# Variants of a nanobody designed against a tRNA synthetase RNA-binding protein

The starting design was a 117-residue nanobody (VHH) whose position on its target, a tRNA synthetase RNA-binding protein from Actinomycetes, could not be modelled with confidence. All structures and binding effects described here were computed rather than measured.

The target sequence, possibly a single domain of the protein: MHDVEIREGTIRLGQLLKLASLVEDGVEAAELIRNGLVKVNGDIEERRGRQLAEGDVVEVNGEKVRLVAQT

The starting nanobody: QLQLVESGGGLVQAGGSMRLSCAASGSISGYLVGWHRQAPGKQRELVAAIWDNVLIYDDSVKGRFTISRDNTKNTVYLQMNSLKVEDTAVYYCARGSGINLDNFDYWGQGTQVTVSS

Folding the sequences together gives this model.
């Protein structure tokens, strides 16, 4: 599980996957999301633009990333 | 061409603190900016990065280092606390053209940080 700090606001699912290096590019992000291979908080998420905030957990390819508050 | 200039490095005793600054010659707002470091004989590694409201830290520095940004000064900072000898390295500021942590396009010259025991 990798923690990613986020301040106020959100980040889109596709942006997070690219930023965390879970995908090579936006095409791969869209493909994984569309095919139901990405989970947000344990549920399959099929929208690349799903907004994520503090407390959300994203899972893909056996990797988990958690958005946490800046300390 | 965007220029990045690091400053604030030097000699510090273990347990001490130091703040690095990265002044950009152009806008860094909306861009991925990161601090990397390279110790002698080692590969350059990401230390911390900031994009918009998202902060990324290497596990070895979590809780000790804080990245921040001042968009009005086009400057990014790395606050380093509880420094260890293992933190000794040349620290580089870098900016990406996208948001991929594997793809930084612009690099500063580096600033030496030496942590003595």
């Amino acid at each position: 599980m990798h923690d990613v700090e986020i301040r106020e606001g959100t980040i889109r699912l596709g942006q997070l996957l690219k930023l965390a290096s879970l995908v090579e590019d936006g095409v791969e992000a869209a493909e994984l999301i569309r095919n139901g291979l990405v989970k947000v908080n344990g549920d399959i998420e099929e929208r690349r633009g799903r907004q994520l905030a503090e407390g959300d957990v994203v899972e893909v390819n056996g990797e988990k990333v958690r958005l946490v508050a800046q300390t | 061409q965007l220029q990045l200039v690091e400053s604030g490095g030097g000699l510090v005793q273990a347990g001490g603190s130091m703040r690095l600054s990265c002044a950009a010659s152009g806008s860094i707002s909306g861009y991925l900016v990161g601090w990397h470091r390279q110790a002698p004989g080692k590969q350059r590694e990401l230390v911390a990065a900031i994009w918009d409201n998202v902060l990324i830290y290497d596990d070895s520095v979590k809780g000790r280092f804080t990245i921040s940004r001042d968009n009005t000064k086009n400057t990014v900072y790395l606050q380093m606390n509880s420094l260890k000898v293992e933190d000794t390295a040349v620290y580089y500021c870098a900016r990406g053209s996208g948001i991929n942590l594997d793809n930084f396009d612009y690099w500063g010259q580096g600033t030496q940080v030496t942590v003595s025991s």

Residues are numbered sequentially along each chain, without an antibody numbering scheme. Each variant was made from the best design so far and compared with it.

## 1. V54L

This mutation lengthened Val54, in the nanobody's CDR2, by one carbon. With the starting pose uncertain, the valine had no assignable partners. Binding-wise, the V54L variant was predicted to be impaired. It could not be placed reliably either, so no contacts explained the loss, and the starting design stayed.

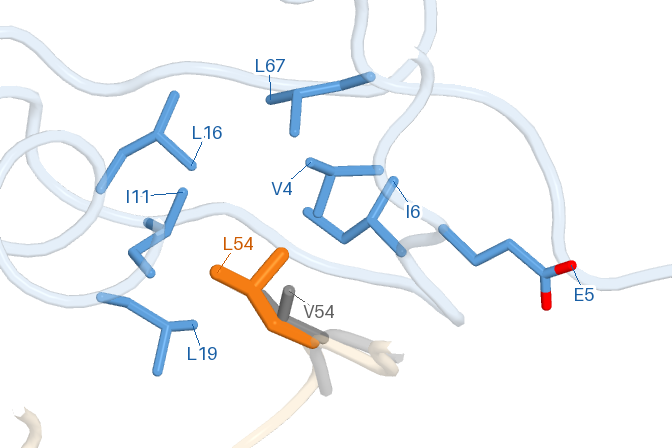
V54L near target Val4, Ile6, Ile11 and Leu19, with the old side chain in gray, the new one in orange and target residues in blue. Here and below, any dashes link polar atoms that lie close in one sampled model; the text goes by what most predictions agree on, which may be fewer bonds.

## 2. L101Y

In CDR3, Leu101, whose contacts were likewise unknown, became tyrosine. Predicted binding by the L101Y variant trailed that of the starting design. The pose remained unresolved, so it was only a guess that a large ring with a polar tip suited this position poorly.

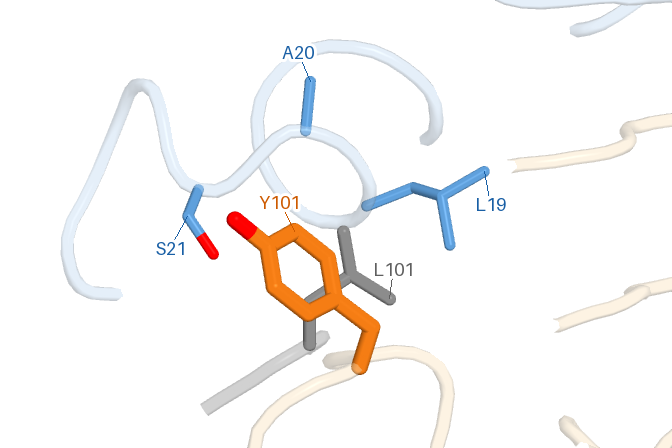
L101Y beside target Leu19, Ala20 and Ser21.

## 3. L32F

Leu32 in CDR1, also without defined partners, was exchanged for phenylalanine, which is hydrophobic too but larger and flatter. The model made this variant a likely looser binder than the starting design. There was no dependable interface from which to read a cause.

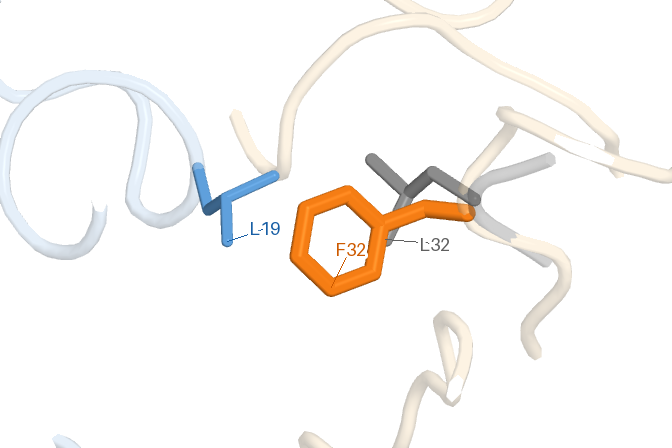
L32F near target Leu19, with the old binder superimposed on the new pose.

## 4. I56R

A long, positively charged arginine replaced Ile56 in CDR2, another residue with no established contacts at this stage. In terms of computed binding, the I56R variant was impaired. Losing a hydrophobic side chain may have mattered, but the complex was too uncertain to show it.

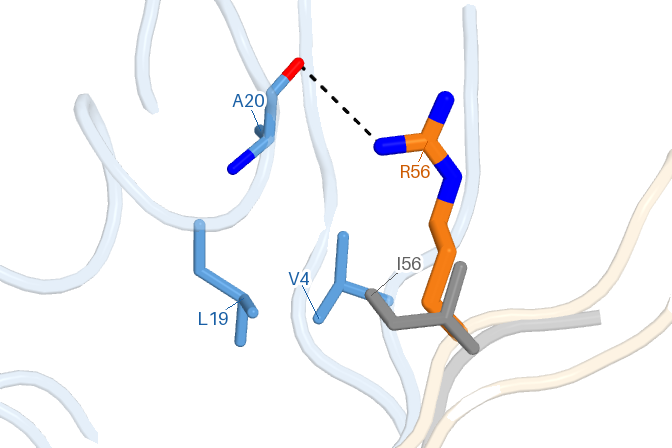
I56R with target Val4, Leu19 and Ala20.

## 5. G96A

This mutation added a methyl group to Gly96, near the start of CDR3, where no target contact could be assigned. Modelled binding by the G96A variant fell short of the starting design's, and its placement stayed ambiguous. Glycine permits backbone conformations that alanine disfavors, which offered one possible reason.

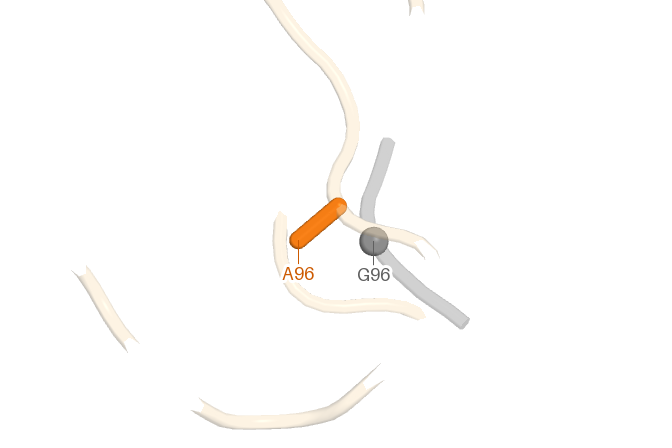
G96A, with no target residue close enough to be drawn.

## 6. L101I

Still on the unplaced starting design, Leu101 in CDR3 became isoleucine, moving the side chain's branch next to the backbone. The L101I variant was predicted to bind far more tightly and became the best design so far.

The nanobody now took a defined position. Its Ile101 rested against Leu19 in a target helix, and the two residues shared a main-chain hydrogen bond. Since leucine and isoleucine are isomers, shape was the likely cause: the earlier branch may have favored a loop conformation that allowed both interactions at once.

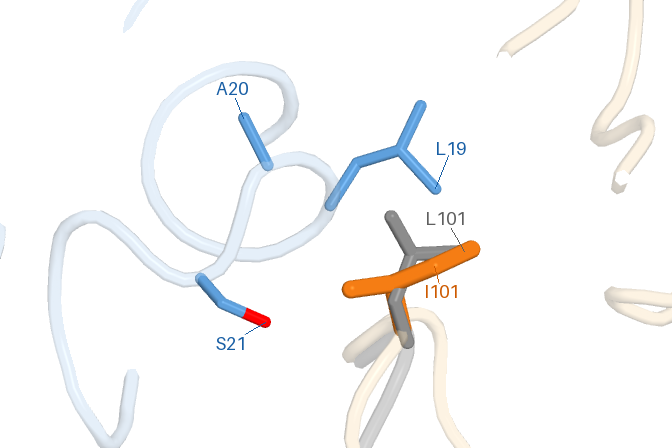
L101I beside target Leu19, Ala20 and Ser21.

## 7. N100Y

With L101I carried forward, the neighboring Asn100 hydrogen-bonded to Ser21 in a target loop. Here it became tyrosine. Binding-wise, the N100Y variant was expected to be severely impaired. The defined pose disappeared, suggesting that a bulky ring could not take over the short polar link made by the amide.

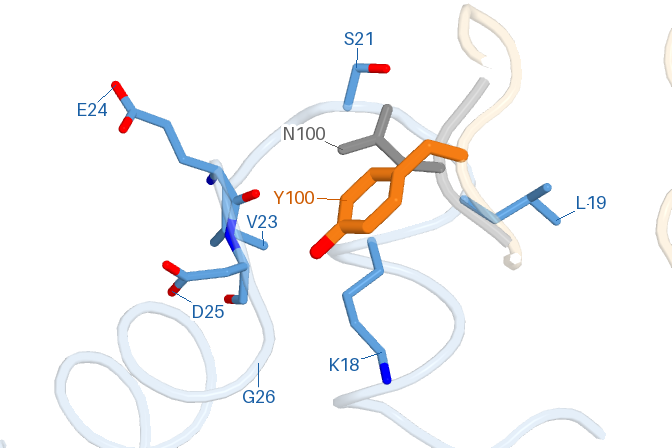
N100Y among target Lys18, Ser21, Val23 and Glu24.

## 8. N53D

Aspartate replaced Asn53 in CDR2. The asparagine lay against target Ile6, paired its backbone with that of Arg7, and hydrogen-bonded to the main chain of Glu8 and Thr10. Predicted binding by the N53D variant lagged far behind that of the best design so far.

The nanobody could no longer be positioned reliably. Aspartate has nearly the same shape as asparagine, but its side chain cannot donate hydrogen bonds, and it would have brought negative charge close to target Glu8. Either could have undone the arrangement.

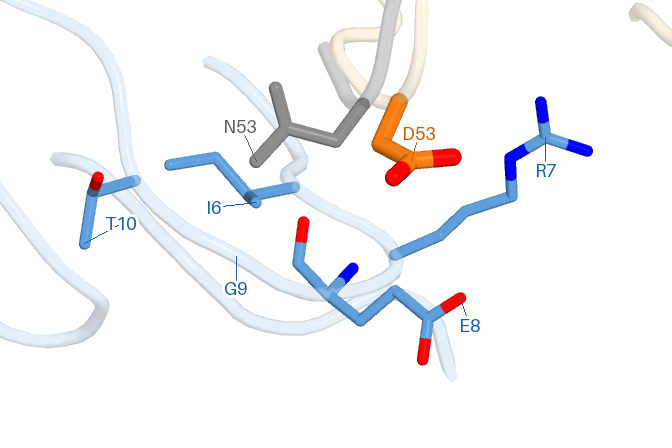
N53D at the target segment from Ile6 to Thr10.

## 9. D52E

Asp52 in CDR2, which hydrogen-bonded through its backbone to target Arg7, was lengthened to glutamate. The calculation pointed to tighter binding, and D52E joined L101I in the best design so far.

Glu52 held no consistent target contact in this comparison, although the nanobody's Leu32 now reached target Leu19. The charge was unchanged, so the benefit may have come indirectly, through an adjustment of the loops. The contacts at position 52 did not explain it.

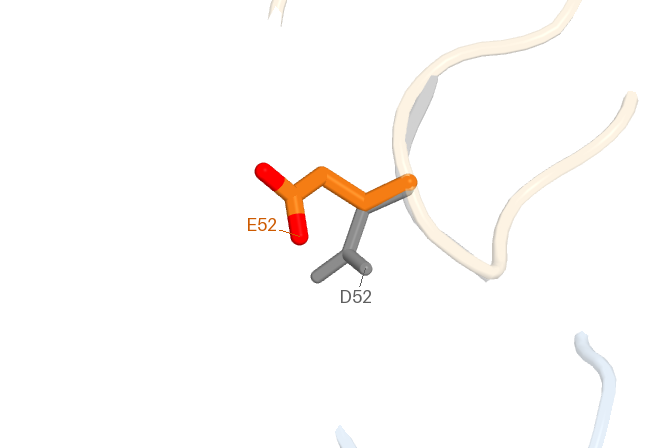
D52E, with no target residue near enough to appear.

## 10. N53D

The same aspartate substitution was now made next to Glu52. The nanobody's Asn53 still touched target Ile6 and bonded to the backbone of Arg7, Glu8 and Thr10. Modelled binding was greatly impaired in this variant, and again no trustworthy pose emerged. Seeing this in both backgrounds strengthened the inference that the target loop favored a neutral hydrogen-bond donor here.

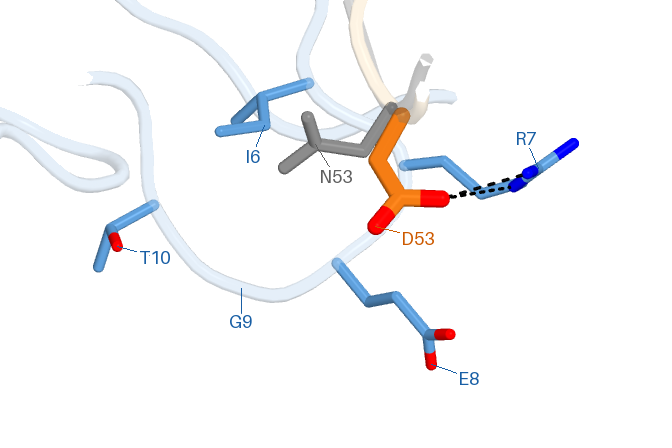
N53D alongside target Ile6, Arg7, Glu8 and Thr10.

## 11. L32W

Leu32 in CDR1, now in contact with target Leu19, became tryptophan. Computed binding by the L32W variant fell far below that of the best design so far, and the nanobody's placement became uncertain. Together with the earlier phenylalanine, this suggested that position 32 had little room for an aromatic ring.

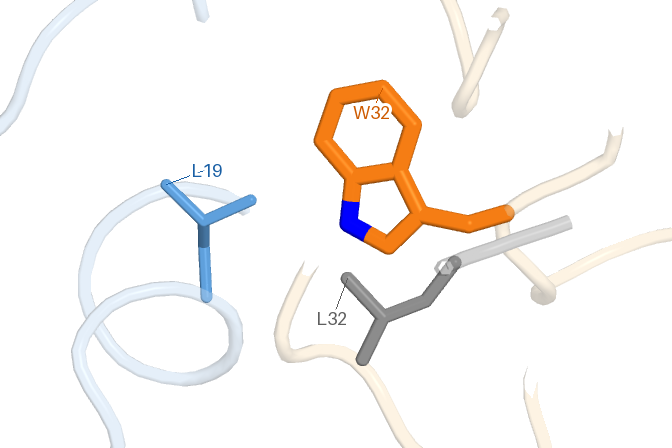
L32W near target Leu19.

## 12. Y57H

Tyr57 in CDR2, which leaned on Glu5 in a target strand, was changed to histidine. The Y57H variant came out as a likely tighter binder in the model and was carried forward with D52E/L101I.

His57 formed a hydrogen bond to Glu5. A ring nitrogen able to donate to a carboxylate plausibly suited this acidic residue better than simple contact with tyrosine. Meanwhile, the nanobody's Leu32 lost touch with target Leu19, so that contact appeared dispensable.

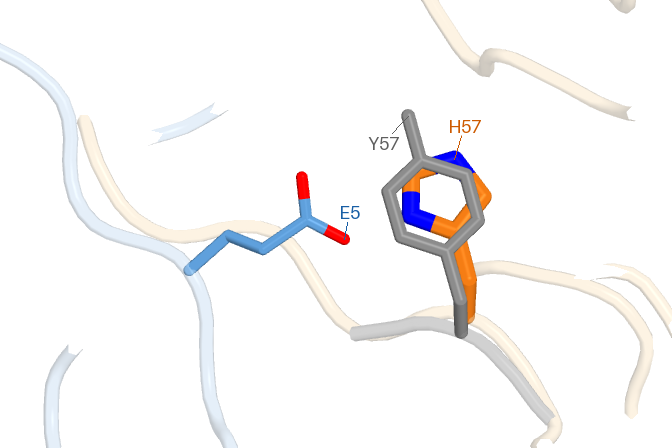
Y57H beside target Glu5.

## 13. N53H

Histidine next replaced Asn53 in CDR2, which had kept its contact with target Ile6 and its bonds to the main chain of Arg7, Glu8 and Thr10. Binding-wise, the N53H variant was predicted to be impaired.

His53 preserved all of these except the bond to Glu8. Elsewhere, the nanobody's Leu55 met target Glu5 and its Lys62 formed a salt bridge with target Asp3, without making up the difference. Histidine can donate a hydrogen bond, which may be why it held a pose where aspartate had not, but its ring apparently matched the loop less well than the amide.

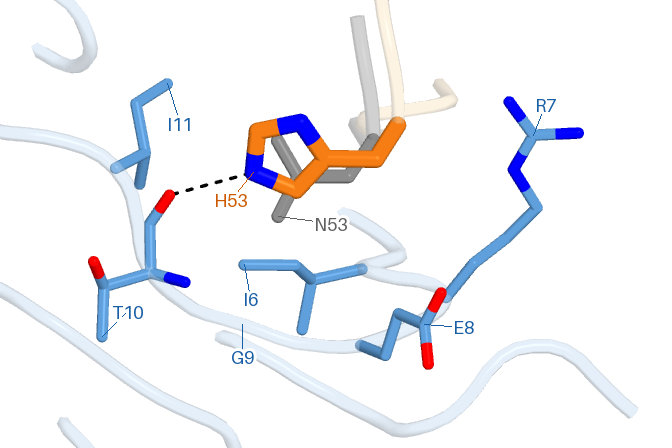
N53H at the target segment from Ile6 to Ile11.

## 14. V54L

Leucine was tried again at position 54 of CDR2, where valine now nestled among target Ile6, Ile11 and Leu19. Predicted binding by the V54L variant trailed that of the best design so far.

Leu54 kept those partners and added target Val4, while the neighboring Leu55 gained contact with target Glu5. However, the nanobody's Trp51 came away from target Leu19. The larger side chain may have overfilled a shared hydrophobic patch, gaining contacts at the expense of fit.

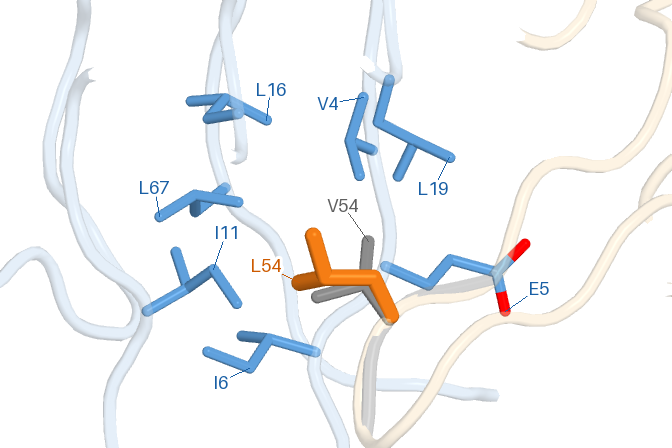
V54L among target Val4, Ile6, Ile11 and Leu19.

## 15. L55M

Methionine replaced Leu55 in CDR2, which paired its backbone with that of target Glu5 and lay against Arg7 and Gln70. The model put the L55M variant about on par with the best design so far, and leucine was retained.

Met55 reproduced those interactions and also leaned on Glu5. The main-chain bond probably mattered more here than the choice between two similarly sized hydrophobic side chains.

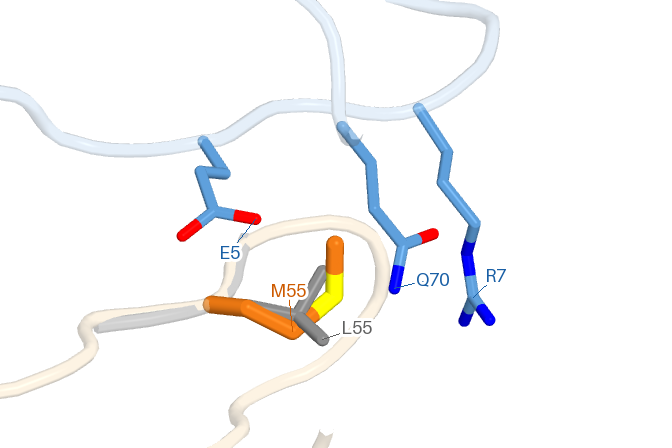
L55M with target Glu5, Arg7 and Gln70.

## 16. N100D

Asn100 in CDR3 by now sat against target Ser21 and hydrogen-bonded both to it and to the backbone of Val23. It was changed to aspartate. In computed binding, the N100D variant was severely impaired.

Asp100 only grazed target Lys18 and Glu24, and the adjacent Ile101 lost its main-chain bond to target Leu19. Removing the amide donor and placing a negative charge near Glu24 probably unsettled this stretch of CDR3.

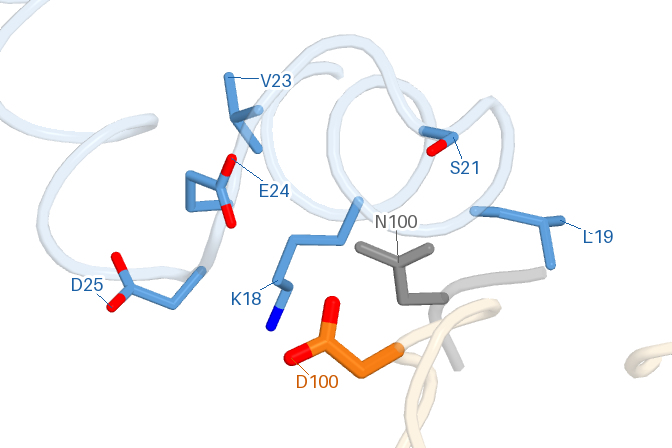
N100D among target Lys18, Leu19, Ser21, Val23 and Glu24.

## 17. N100Q

The same Asn100, bonded to target Ser21 and Val23, became glutamine, which carries its amide one carbon farther out. Modelled binding by the N100Q variant fell short of that of the best design so far.

Gln100 instead lay along target Lys18 and bonded to the backbone of Glu24, while the nanobody's Asp102 lost its hydrogen bond to target Ser21. The penalty was smaller than with tyrosine or aspartate, suggesting that both the amide and its reach mattered.

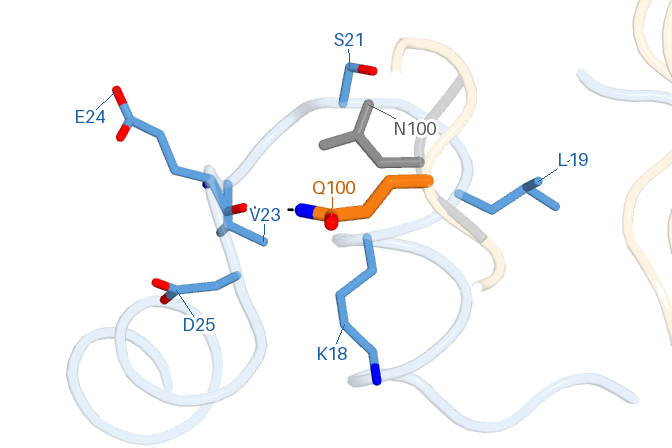
N100Q near target Lys18, Ser21, Val23 and Glu24.

## 18. I101M

Unbranched methionine replaced Ile101 in CDR3, which touched target Leu19 and Ala20 and shared a main-chain bond with Leu19. The I101M variant was expected to bind far more loosely than the best design so far.

Met101 still touched Leu19, but the hydrogen bond and the Ala20 contact were gone. Leucine, tyrosine and methionine all lack isoleucine's branch next to the backbone, which supported the idea that this shape helped hold the loop against the helix.

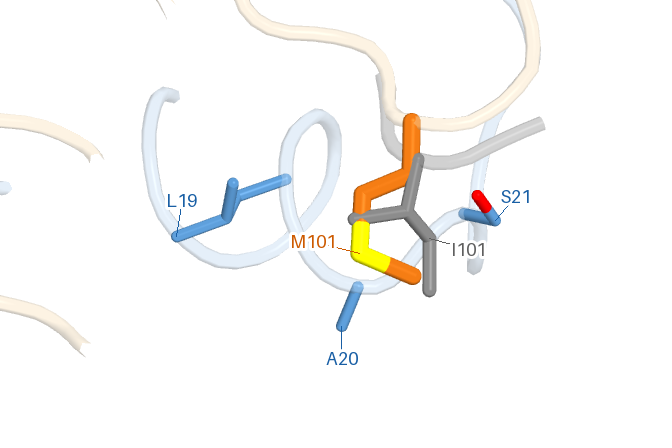
I101M beside target Leu19, Ala20 and Ser21.

## 19. D102L

Asp102 in CDR3, which both touched and hydrogen-bonded to target Ser21, became leucine. Binding-wise, the D102L variant was predicted to be impaired, and aspartate stayed. Leu102 remained against the serine, but a hydrocarbon side chain cannot accept a hydrogen bond, and that loss was the simplest explanation.

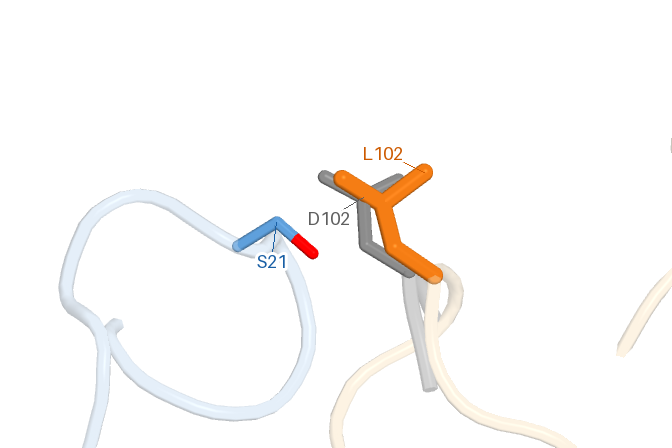
D102L next to target Ser21.

## The best design and what the target favored

The best design overall was D52E/Y57H/L101I. It was predicted to bind far better than the start, with a moderately confident interface.

Its sequence: QLQLVESGGGLVQAGGSMRLSCAASGSISGYLVGWHRQAPGKQRELVAAIWENVLIHDDSVKGRFTISRDNTKNTVYLQMNSLKVEDTAVYYCARGSGINIDNFDYWGQGTQVTVSS

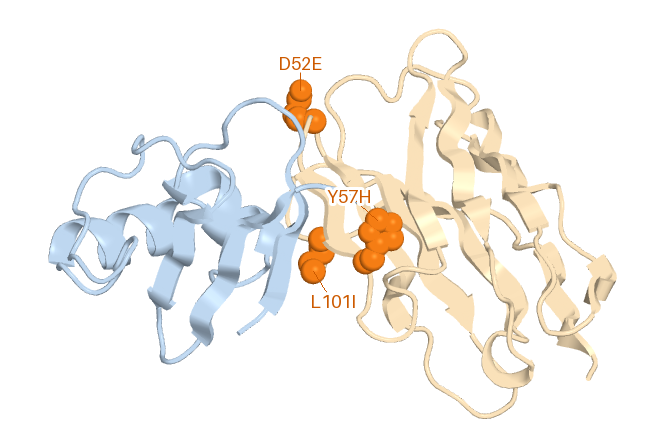
The final complex, with the target in pale blue, the nanobody in pale orange and the D52E/Y57H/L101I side chains as orange spheres.

In this model, CDR2 followed the target's N-terminal strand and the loop after it. Asn53 and Leu55 made main-chain bonds to target Arg7 and Glu5, and His57 also bonded to Glu5. The backbone of Glu52 bonded to target Arg7 here, although that link had not been steady earlier, and framework Lys62 reached the backbone of target Asp3. Target Leu19 formed the hydrophobic center, surrounded by the nanobody's Trp51, Val54, Ile56, Ile99 and Ile101. Trp51 and Ile99 were never varied, so their roles rested on the modelled contacts alone.

The predictions favored closely fitting hydrophobic side chains around Leu19, especially isoleucine at binder position 101 and valine at 54. On either side, they favored asparagine at 53 and 100 to hydrogen-bond with the target's loops, supported by histidine at 57 and a hydrogen-bond acceptor such as aspartate at 102. Glutamate was preferred at 52 for unclear reasons, and 55 accepted leucine or methionine. They argued against aromatic rings at 32, negative charge or extra size at 53 and 100, and a longer or differently branched side chain at 54 or 101. Arginine at 56 and alanine at 96 were also disfavored, though both were tried only before the nanobody had a defined pose.